# Editing a minibinder against a Paramecium MORN repeat protein

The target is a MORN repeat protein from Paramecium, or possibly one domain of it.

Target sequence: MHGQGILEDFLNKTKYIGQFKDGQKDGEGIFKISDQQEIEGTFRNDQPSGKCKERICQVVVENLKKNLIETLEEGEYNNGIKTGVFSSITTSNDLIIQKTKYYENGQLIYEEEDDS

Starting binder sequence: SPLIKRFIIDVRRLDEGLSEEEQRRILDEIGDLVVEFVAAYNSGAPRERVEELRRRIEEFARRHPEFYFAFRIEF

Structure prediction before any mutation:
């Protein structure tokens, strides 16, 4: 498969909409991974590689309080692995929290809140 | 047994036609069920009541196929 296409895996509930090369995800696309994540951006050899955005939606109950949390992260992937600096925006009700996150080999090393 | 510190519901909307108001209502409702479950669990309520609340959360999720819910508990 080459060019624009759709690949669905109903068993694992994943879906890719985007560019293909030689039957692989290659180019711009949106990949809905598992039940929690959506990654939009550049793919190469079936992996996120280049600049991508990731969206995560959660309901968190802590201290008997509930919060709807939506997080958008943007940064660089190298062969499916988060690397370097990511910007992160989390929305909880009307509050917006911005962070800078630092990844090495897919591991979150540290994060800092951008606003005081 | 350890106390629940955080109960996380990871949410994926499967129906793009759902209104923002409907989404908020549904997420608020499952959140309320989870709050009730955590309160019962952490206060040492009878096992039958805790299990009933767990079943209500699972049934709620089944009634809303427009979402996929994944549940995680941190102690």
């Amino acid at each position: 498969m080459h060019g624009q296409g759709i690949l669905e895996d109903f068993l694992n509930k994943t879906k890719y909409i985007g560019q293909f090369k030689d039957g692989q995800k290659d180019g711009e696309g949106i990949f809905k991974i598992s039940d929690q994540q959506e990654i939009e951006g550049t793919f190469r050899n079936d992996q996120p590689s280049g600049k991508c955005k990731e969206r995560i939606c959660q309901v968190v109950v802590e201290n008997l309080k509930k919060n709807l949390i939506e997080t958008l992260e943007e940064g660089e992937y190298n062969n499916g692995i988060k690397t370097g600096v990511f910007s992160s925006i989390t929305t909880s009700n009307d509050l917006i929290i911005q962070k800078t996150k630092y990844y090495e080999n897919g591991q979150l090393i540290y994060e800092e809140e951008d606003d005081s | 047994s350890p106390l629940i510190k955080r109960f996380i519901i990871d949410v994926r909307r499967l129906d793009e036609g759902l209104s923002e108001e409907e989404q908020r209502r549904i997420l608020d409702e499952i959140g309320d069920l989870v709050v009730e479950f955590v309160a019962a669990y952490n206060s040492g309520a009878p096992r039958e009541r805790v299990e009933e609340l767990r079943r209500r959360i699972e049934e709620f999720a089944r009634r809303h196929p427009e979402f996929y819910f994944a549940f995680r508990i941190e102690f």

All structures and effects described here come from a prediction model and may not reflect real binding.

## Round 1: R12->W

The template, meaning the best design so far, is initially the starting binder. Its R12, in the first strand, hydrogen-bonds to the backbone of target K32 and S34 and lies against K32 and D35. What does tryptophan do here?

Result: Predicted affinity is about the same. W12 keeps only the packing on K32, suggesting that arginine's hydrogen bonds are dispensable. Without a gain, the template stays as it is.

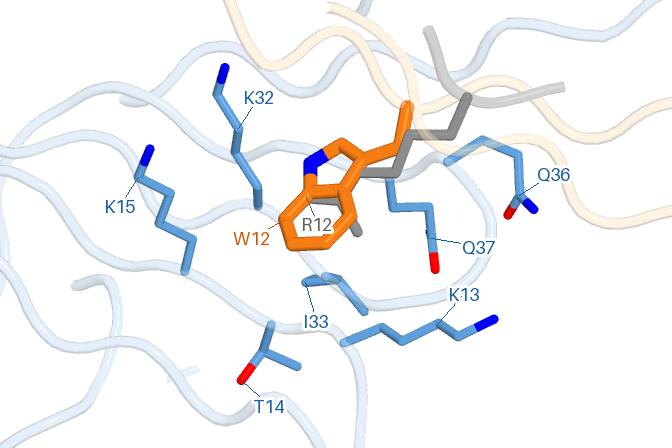
Binder R12->W near target K13, K32 and Q36, with the old side chain gray, the new one orange and target residues blue. Only one of the repeated predictions is pictured each time, with dashes for its possible hydrogen bonds; some don't hold up in repeat predictions, and the text doesn't count them.

## Round 2: R6->M + I9->L

In the same strand, binder R6 touches target V60 and forms a salt bridge with E62, while I9 packs on target V59 and pairs with its backbone. How do methionine and leucine compare?

Result: The variant ranks lower and is dropped. The model cannot place it confidently. Leucine favors strands less than β-branched isoleucine does, which may matter, but neither edit is tested alone.

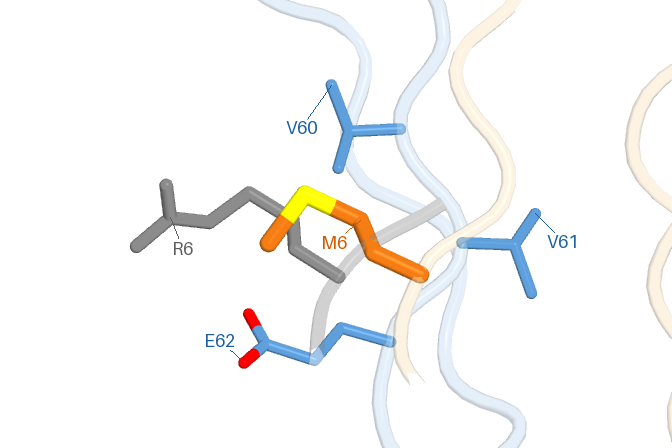
Binder R6->M beside target V60, V61 and E62.

## Round 3: D10->N + G31->A

Binder D10 rests on target Q36 and hydrogen-bonds to Q58. G31, in the first helix, only grazes target V59, V61 and K66. What follows from removing a charge and adding a methyl group?

Result: This design is predicted to bind better and becomes the template. N10 keeps the old contacts and adds target D35, while A31 packs on target K66, though binder D28 loses its backbone hydrogen bond to that lysine. A neutral amide may suit the acidic D35, and alanine may steady the helix. Either edit could be responsible.

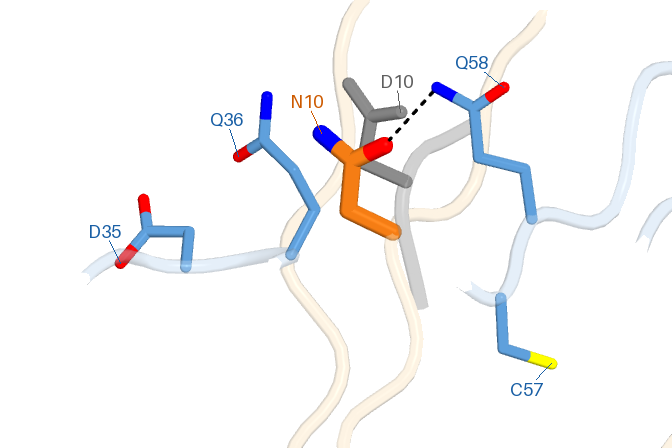
Binder D10->N among target D35, Q36, C57 and Q58.

## Round 4: L27->Y

From the helix, binder L27 packs against target V59 and L68. How does tyrosine fare on this hydrophobic patch?

Result: Predicted affinity is far lower, so leucine stays. No reliable pose emerges, possibly because the long, rigid ring and its hydroxyl do not fit the space leucine fills.

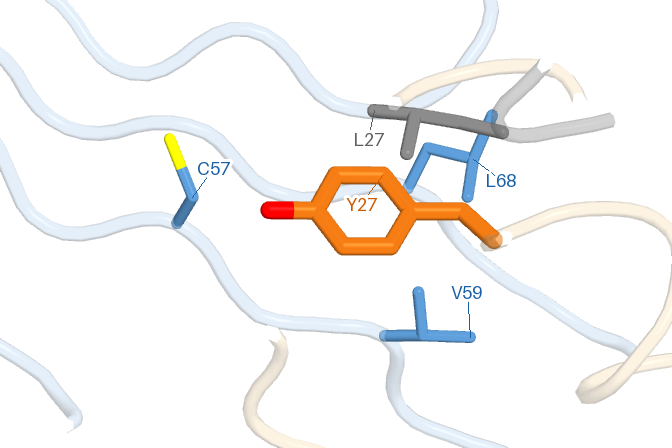
Binder L27->Y near target C57, V59 and L68.

## Round 5: N10->A

Binder N10 lies against target D35 and Q36 and hydrogen-bonds to Q58. What happens when it is trimmed to alanine?

Result: By the model, the variant is much less likely to bind, and N10 is retained. The complex has no dependable pose. Alanine cannot supply a side-chain hydrogen bond, so the link to Q58 probably matters.

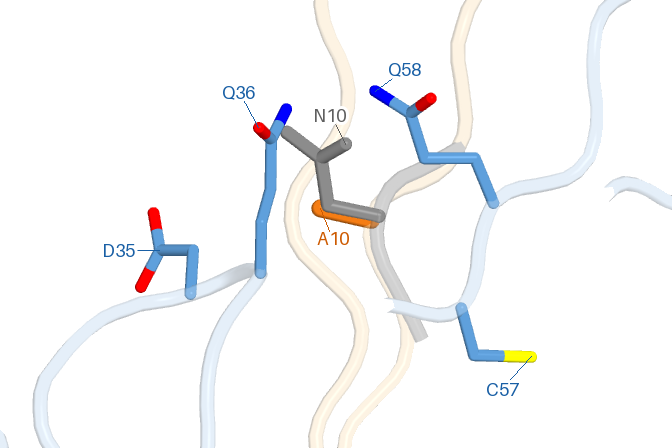
Binder N10->A with target D35, Q36 and Q58.

## Round 6: R6->K

In this template, binder R6 packs on target V60 and E62. Does it matter which basic residue sits here?

Result: The ranking hardly moves, and the template is unchanged. K6 touches E62 but not V60, so the V60 contact seems to contribute little.

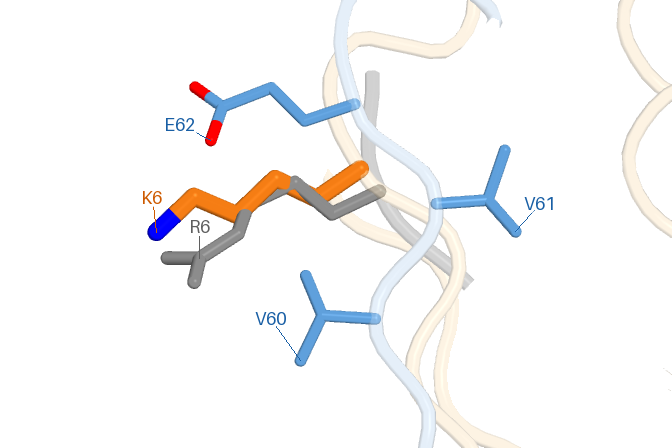
Binder R6->K next to target V60 and E62.

## Round 7: R6->Y + R12->S

Binder R6 rests on target V60 and E62. R12 now hydrogen-bonds to the backbone of target K13 and S34 and touches K32, S34 and D35. What is the effect of replacing both arginines?

Result: The pair is predicted to bind about as well and is not adopted. Y6 packs on and hydrogen-bonds to E62, whereas S12 only skims its surroundings. Neither position appears to require a positive charge.

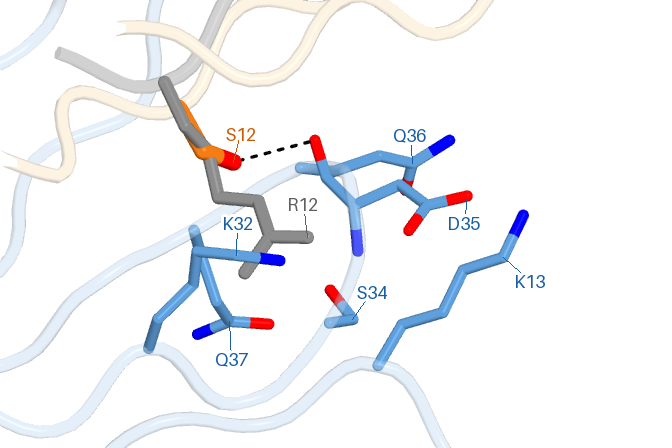
Binder R12->S near target K13, K32, S34 and D35.

## Round 8: L14->F + Y68->N

Binder L14, in a loop, lightly brushes target K32. Y68, in the second strand, hydrogen-bonds to target K13 and packs on D35. What comes of enlarging one and shrinking the other?

Result: The edits are predicted to impair binding severely and are discarded. The model finds no convincing placement. Phenylalanine may suit the charged surroundings poorly, or asparagine may be too short to reach the target.

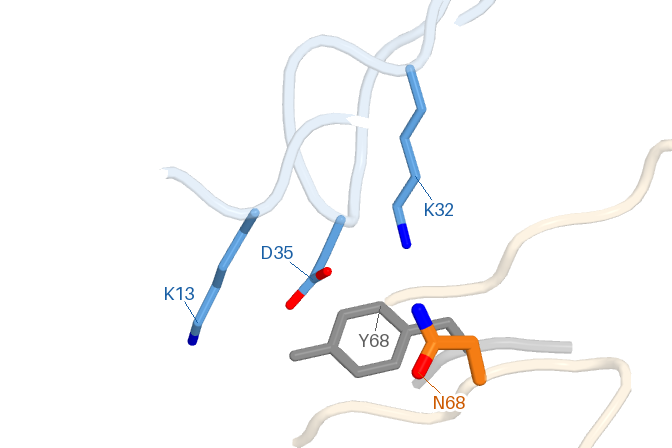
Binder Y68->N with target K13, K32 and D35.

## Round 9: D28->Q + V35->T

On the helix, binder D28 forms a salt bridge with target K66, and V35 packs on target V61 and L64. How do two neutral polar replacements perform?

Result: They rank far lower, leaving the template in place. The pose is unresolved. Threonine would bring a hydroxyl into a hydrophobic contact, a plausible cost, but its effect cannot be separated from that of Q28.

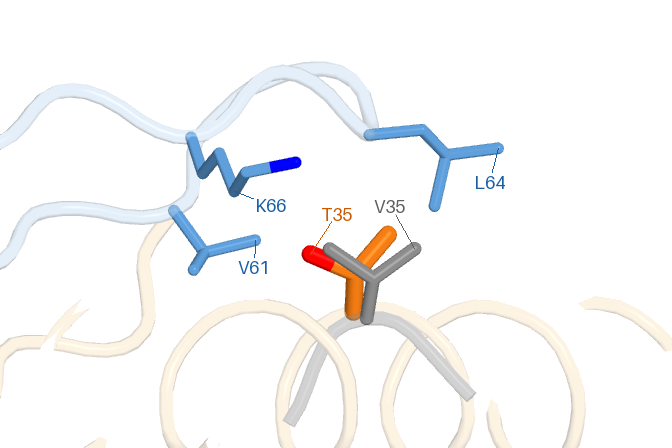
Binder V35->T beside target V61, L64 and K66.

## Round 10: A39->R

Further along the helix, binder A39 touches target L64. What does a long, charged side chain change?

Result: Predicted binding is essentially level, so alanine remains. R39 still packs on L64, presumably through its hydrocarbon stem, and finds no new partner.

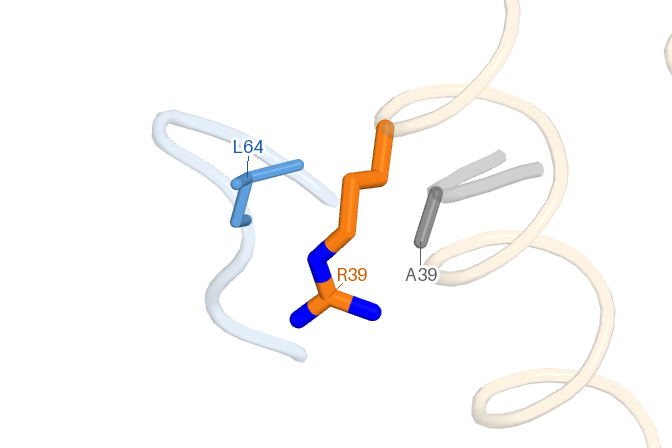
Binder A39->R against target L64.

## Round 11: A31->D

Binder A31 packs on target K66. How does the model respond to an acid beside this lysine?

Result: The variant ranks about the same and is not kept. Its pose is different, however: D31 packs on target I6 and E8, close to the like charge of E8, and forms a salt bridge with K15. The tie therefore says little about how aspartate suits the original site.

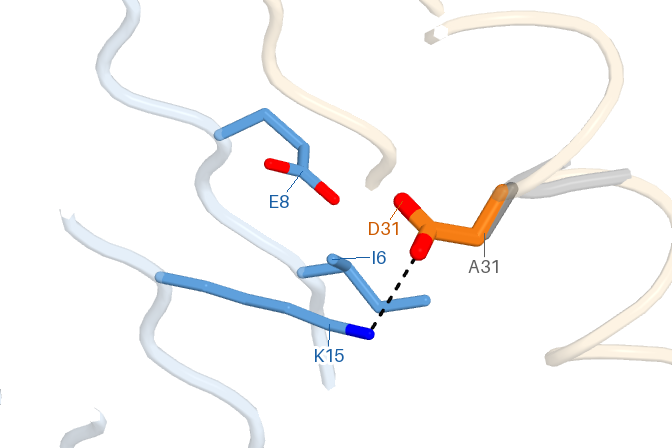
Binder A31->D near target I6, E8 and K15, with the old binder laid onto the new pose.

## Round 12: D28->E

Binder D28 pairs its charge with target K66. What difference does a longer acid make?

Result: There is no clear change in predicted affinity, and D28 stays. E28 only grazes target K66 and L68, while binder R12 gains a backbone hydrogen bond with target D35. The salt bridge seems not to be essential.

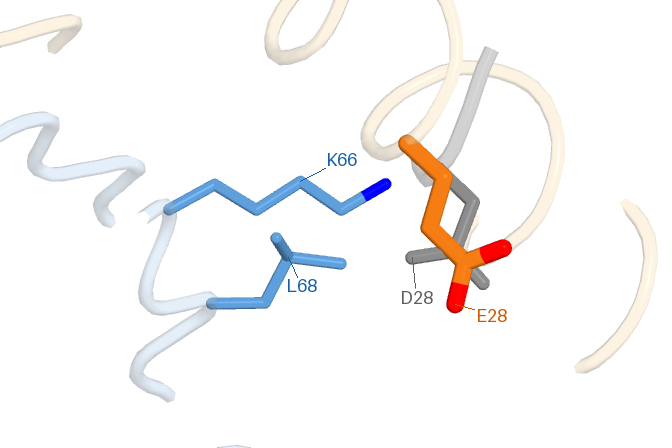
Binder D28->E near target K66 and L68.

## Round 13: L14->E

Binder L14 makes only glancing contact with target K32. What happens when this loop residue becomes acidic?

Result: The edit is predicted to improve binding greatly and enters the template. E14 itself only brushes target K15 and K32, so its direct contacts do not explain the gain, though attraction to these lysines may help. Elsewhere, binder R12 leaves target S34 and pairs with the backbone of D35, binder R13 forms a salt bridge with target E38, and binder Q23 hydrogen-bonds to target R55.

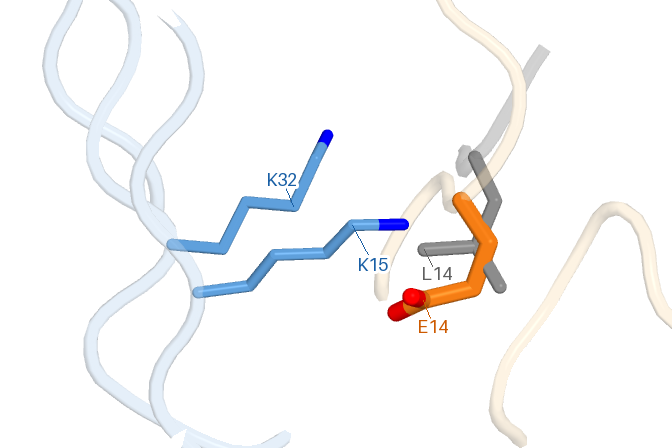
Binder L14->E with target K15 and K32.

## Round 14: V11->Y

Binder V11 pairs with the backbones of target D35 and C57 and packs on C57. What does an aromatic ring do at this strand position?

Result: The design is about as likely to bind, by the model, and valine is kept. Y11 spreads over target C57, Q58 and V59, but the backbone bond to C57 disappears, as does the bond from binder Q23 to target R55. Added packing may be offset by lost hydrogen bonds.

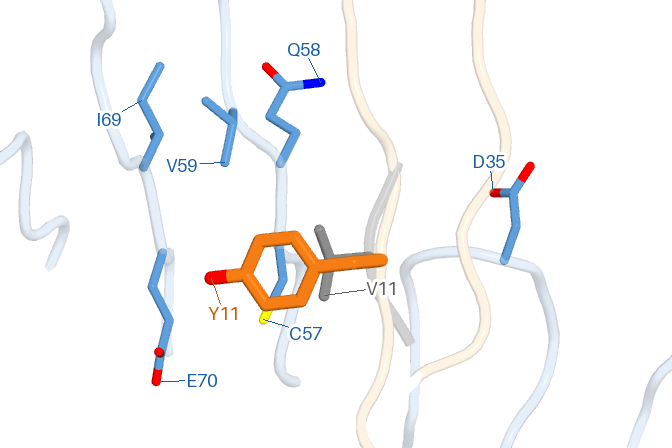
Binder V11->Y among target D35, C57, Q58 and V59.

## Round 15: F7->D + A70->I

Binder F7 makes a backbone hydrogen bond with target V61, and A70, in the second strand, touches target D35. How do aspartate and isoleucine fare?

Result: Predicted affinity falls sharply, and both edits are rejected. No trustworthy pose is found. Aspartate is a poor strand former and isoleucine could crowd D35, so either may be the cause.

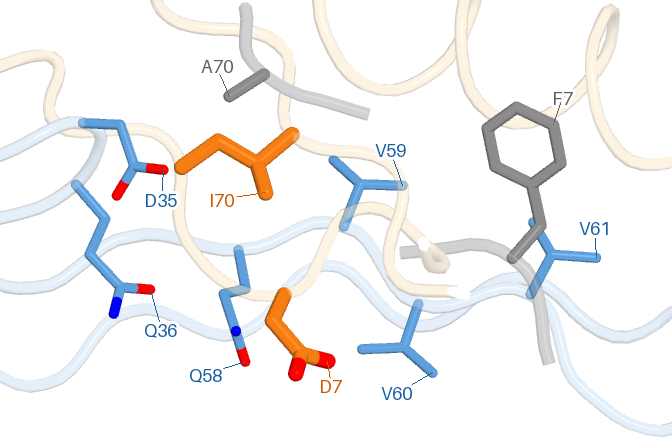
Binder F7->D + A70->I near target D35, V60 and V61, with the variant laid onto the earlier design's pose.

## Round 16: Y68->R

Binder Y68 now lies against target K13 and D35. What does arginine do in its place?

Result: It ranks higher and is carried forward. R68 trades those contacts for a salt bridge with target E8, although binder Q23 loses its bond to target R55. Length and positive charge probably let it reach the acid.

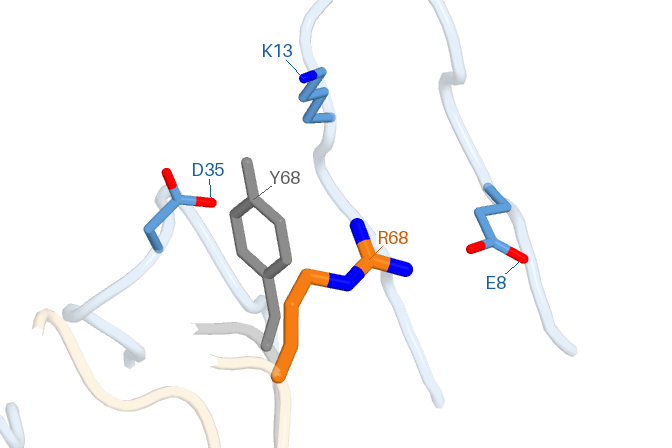
Binder Y68->R near target E8, K13 and D35.

## Round 17: V11->Y

Binder V11 still packs on target C57 and pairs with the backbones of D35 and C57. How does tyrosine perform now that the template carries R68?

Result: This time it is predicted to bind worse, so V11 stays. Y11 keeps both backbone bonds and again covers target C57, Q58 and V59. However, binder L27 loses target V59, and binder R13 loses its salt bridge with target E38. In both templates, the ring seems to gain contacts at the expense of others.

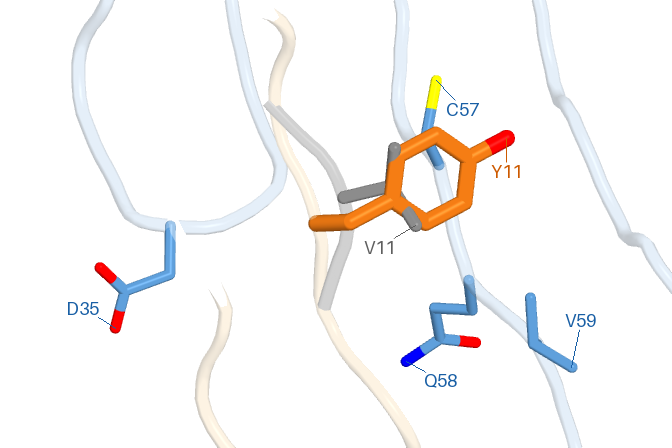
Binder V11->Y with target D35, C57, Q58 and V59.

## Round 18: E20->D + D28->S

On the helix, binder E20 sits near the like charge of target E70, and D28 forms a salt bridge with target K66. What follows when both are shortened?

Result: Predicted affinity is higher, and the pair joins the template. D20 has no persistent target contact, and S28 hydrogen-bonds to K66. Drawing an acid away from E70 may ease repulsion while serine preserves a polar link, but neither effect is isolated.

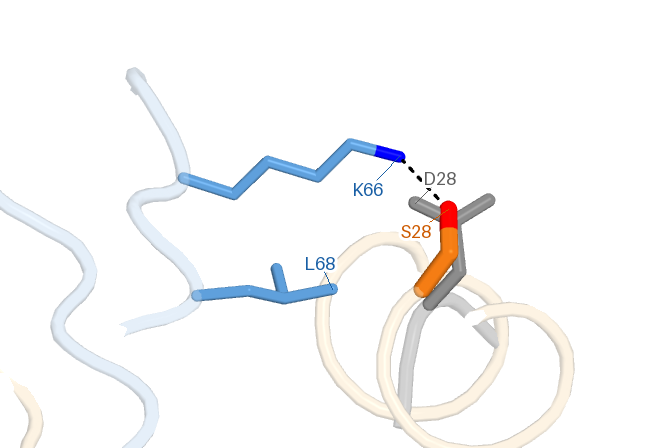
Binder D28->S beside target K66 and L68.

## Round 19: N10->S + A39->L

Binder N10 packs on target D35 and Q36 and hydrogen-bonds to Q58, while A39 touches target L64. How does a smaller polar residue combine with a larger hydrophobic one?

Result: The variant ranks much lower and is set aside. S10 bonds to Q36 instead of Q58, and L39 still packs on L64. Binder E14 loses a salt bridge with target K15, and binder Q23 a hydrogen bond with target E70. Since position 39 tolerates arginine and position 10 does not tolerate alanine, serine is the likelier cause, though this is unproven.

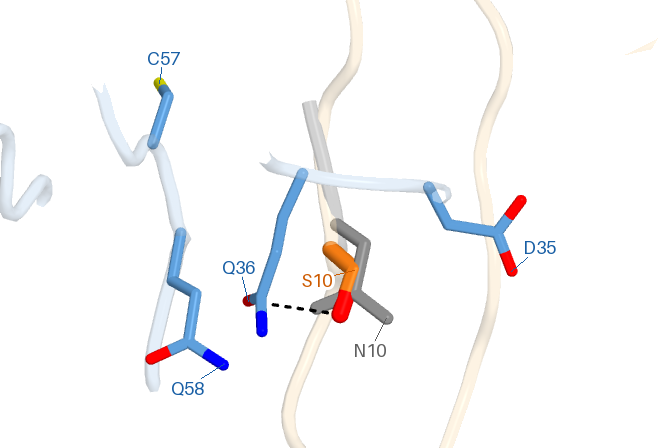
Binder N10->S among target D35, Q36 and Q58.

## The best design

The best design comes from round 18 and carries D10->N + L14->E + E20->D + D28->S + G31->A + Y68->R. It ranks far higher than the start, and its predicted interface is confident.

Final binder sequence: SPLIKRFIINVRREDEGLSDEEQRRILSEIADLVVEFVAAYNSGAPRERVEELRRRIEEFARRHPEFRFAFRIEF

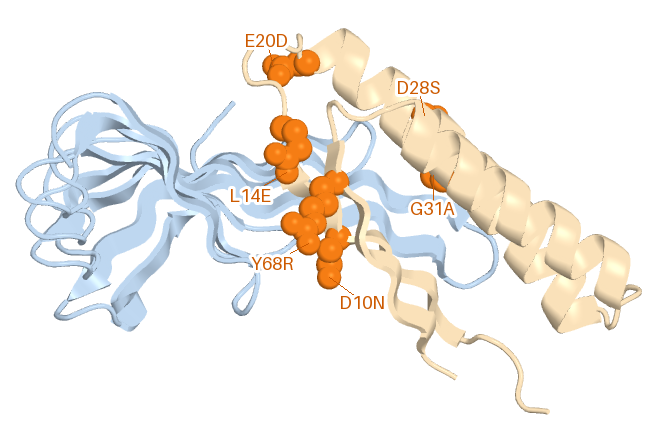
The whole final complex, with the target pale blue, the binder pale orange and side chains that differ from the start as orange spheres.

## What this target wants from a binder

The predictions favor a strand that pairs with the target's backbone, joining binder F7, I9 and V11 to target V61, V59 and C57, with binder V11 and R12 also bonding to target D35. Strand-forming residues appear to suit this stretch, and position 10 does best with asparagine, which reaches target Q58. Binder positions 6 and 12 are more permissive.

On the helix, the model favors aliphatic side chains, with binder L27, V34, V35, V38 and A39 covering target V59, V61, L64 and L68. Target K66 is met by binder S28, A31 and a salt bridge from D32.

Around these contacts, complementary charge is favored. Glutamate at binder position 14, near target K15 and K32, gives the largest predicted gain. Arginine at 68 also helps, although its salt bridge with target E8 is not among the final design's contacts. Keeping acids clear of target E70 may be useful too.

The predictions argue against tyrosine at binder position 27 and alanine at 10, and give tyrosine at 11 no advantage. Serine at 10, threonine at 35 and aspartate at 7 are also suspect, but each is seen only alongside another edit.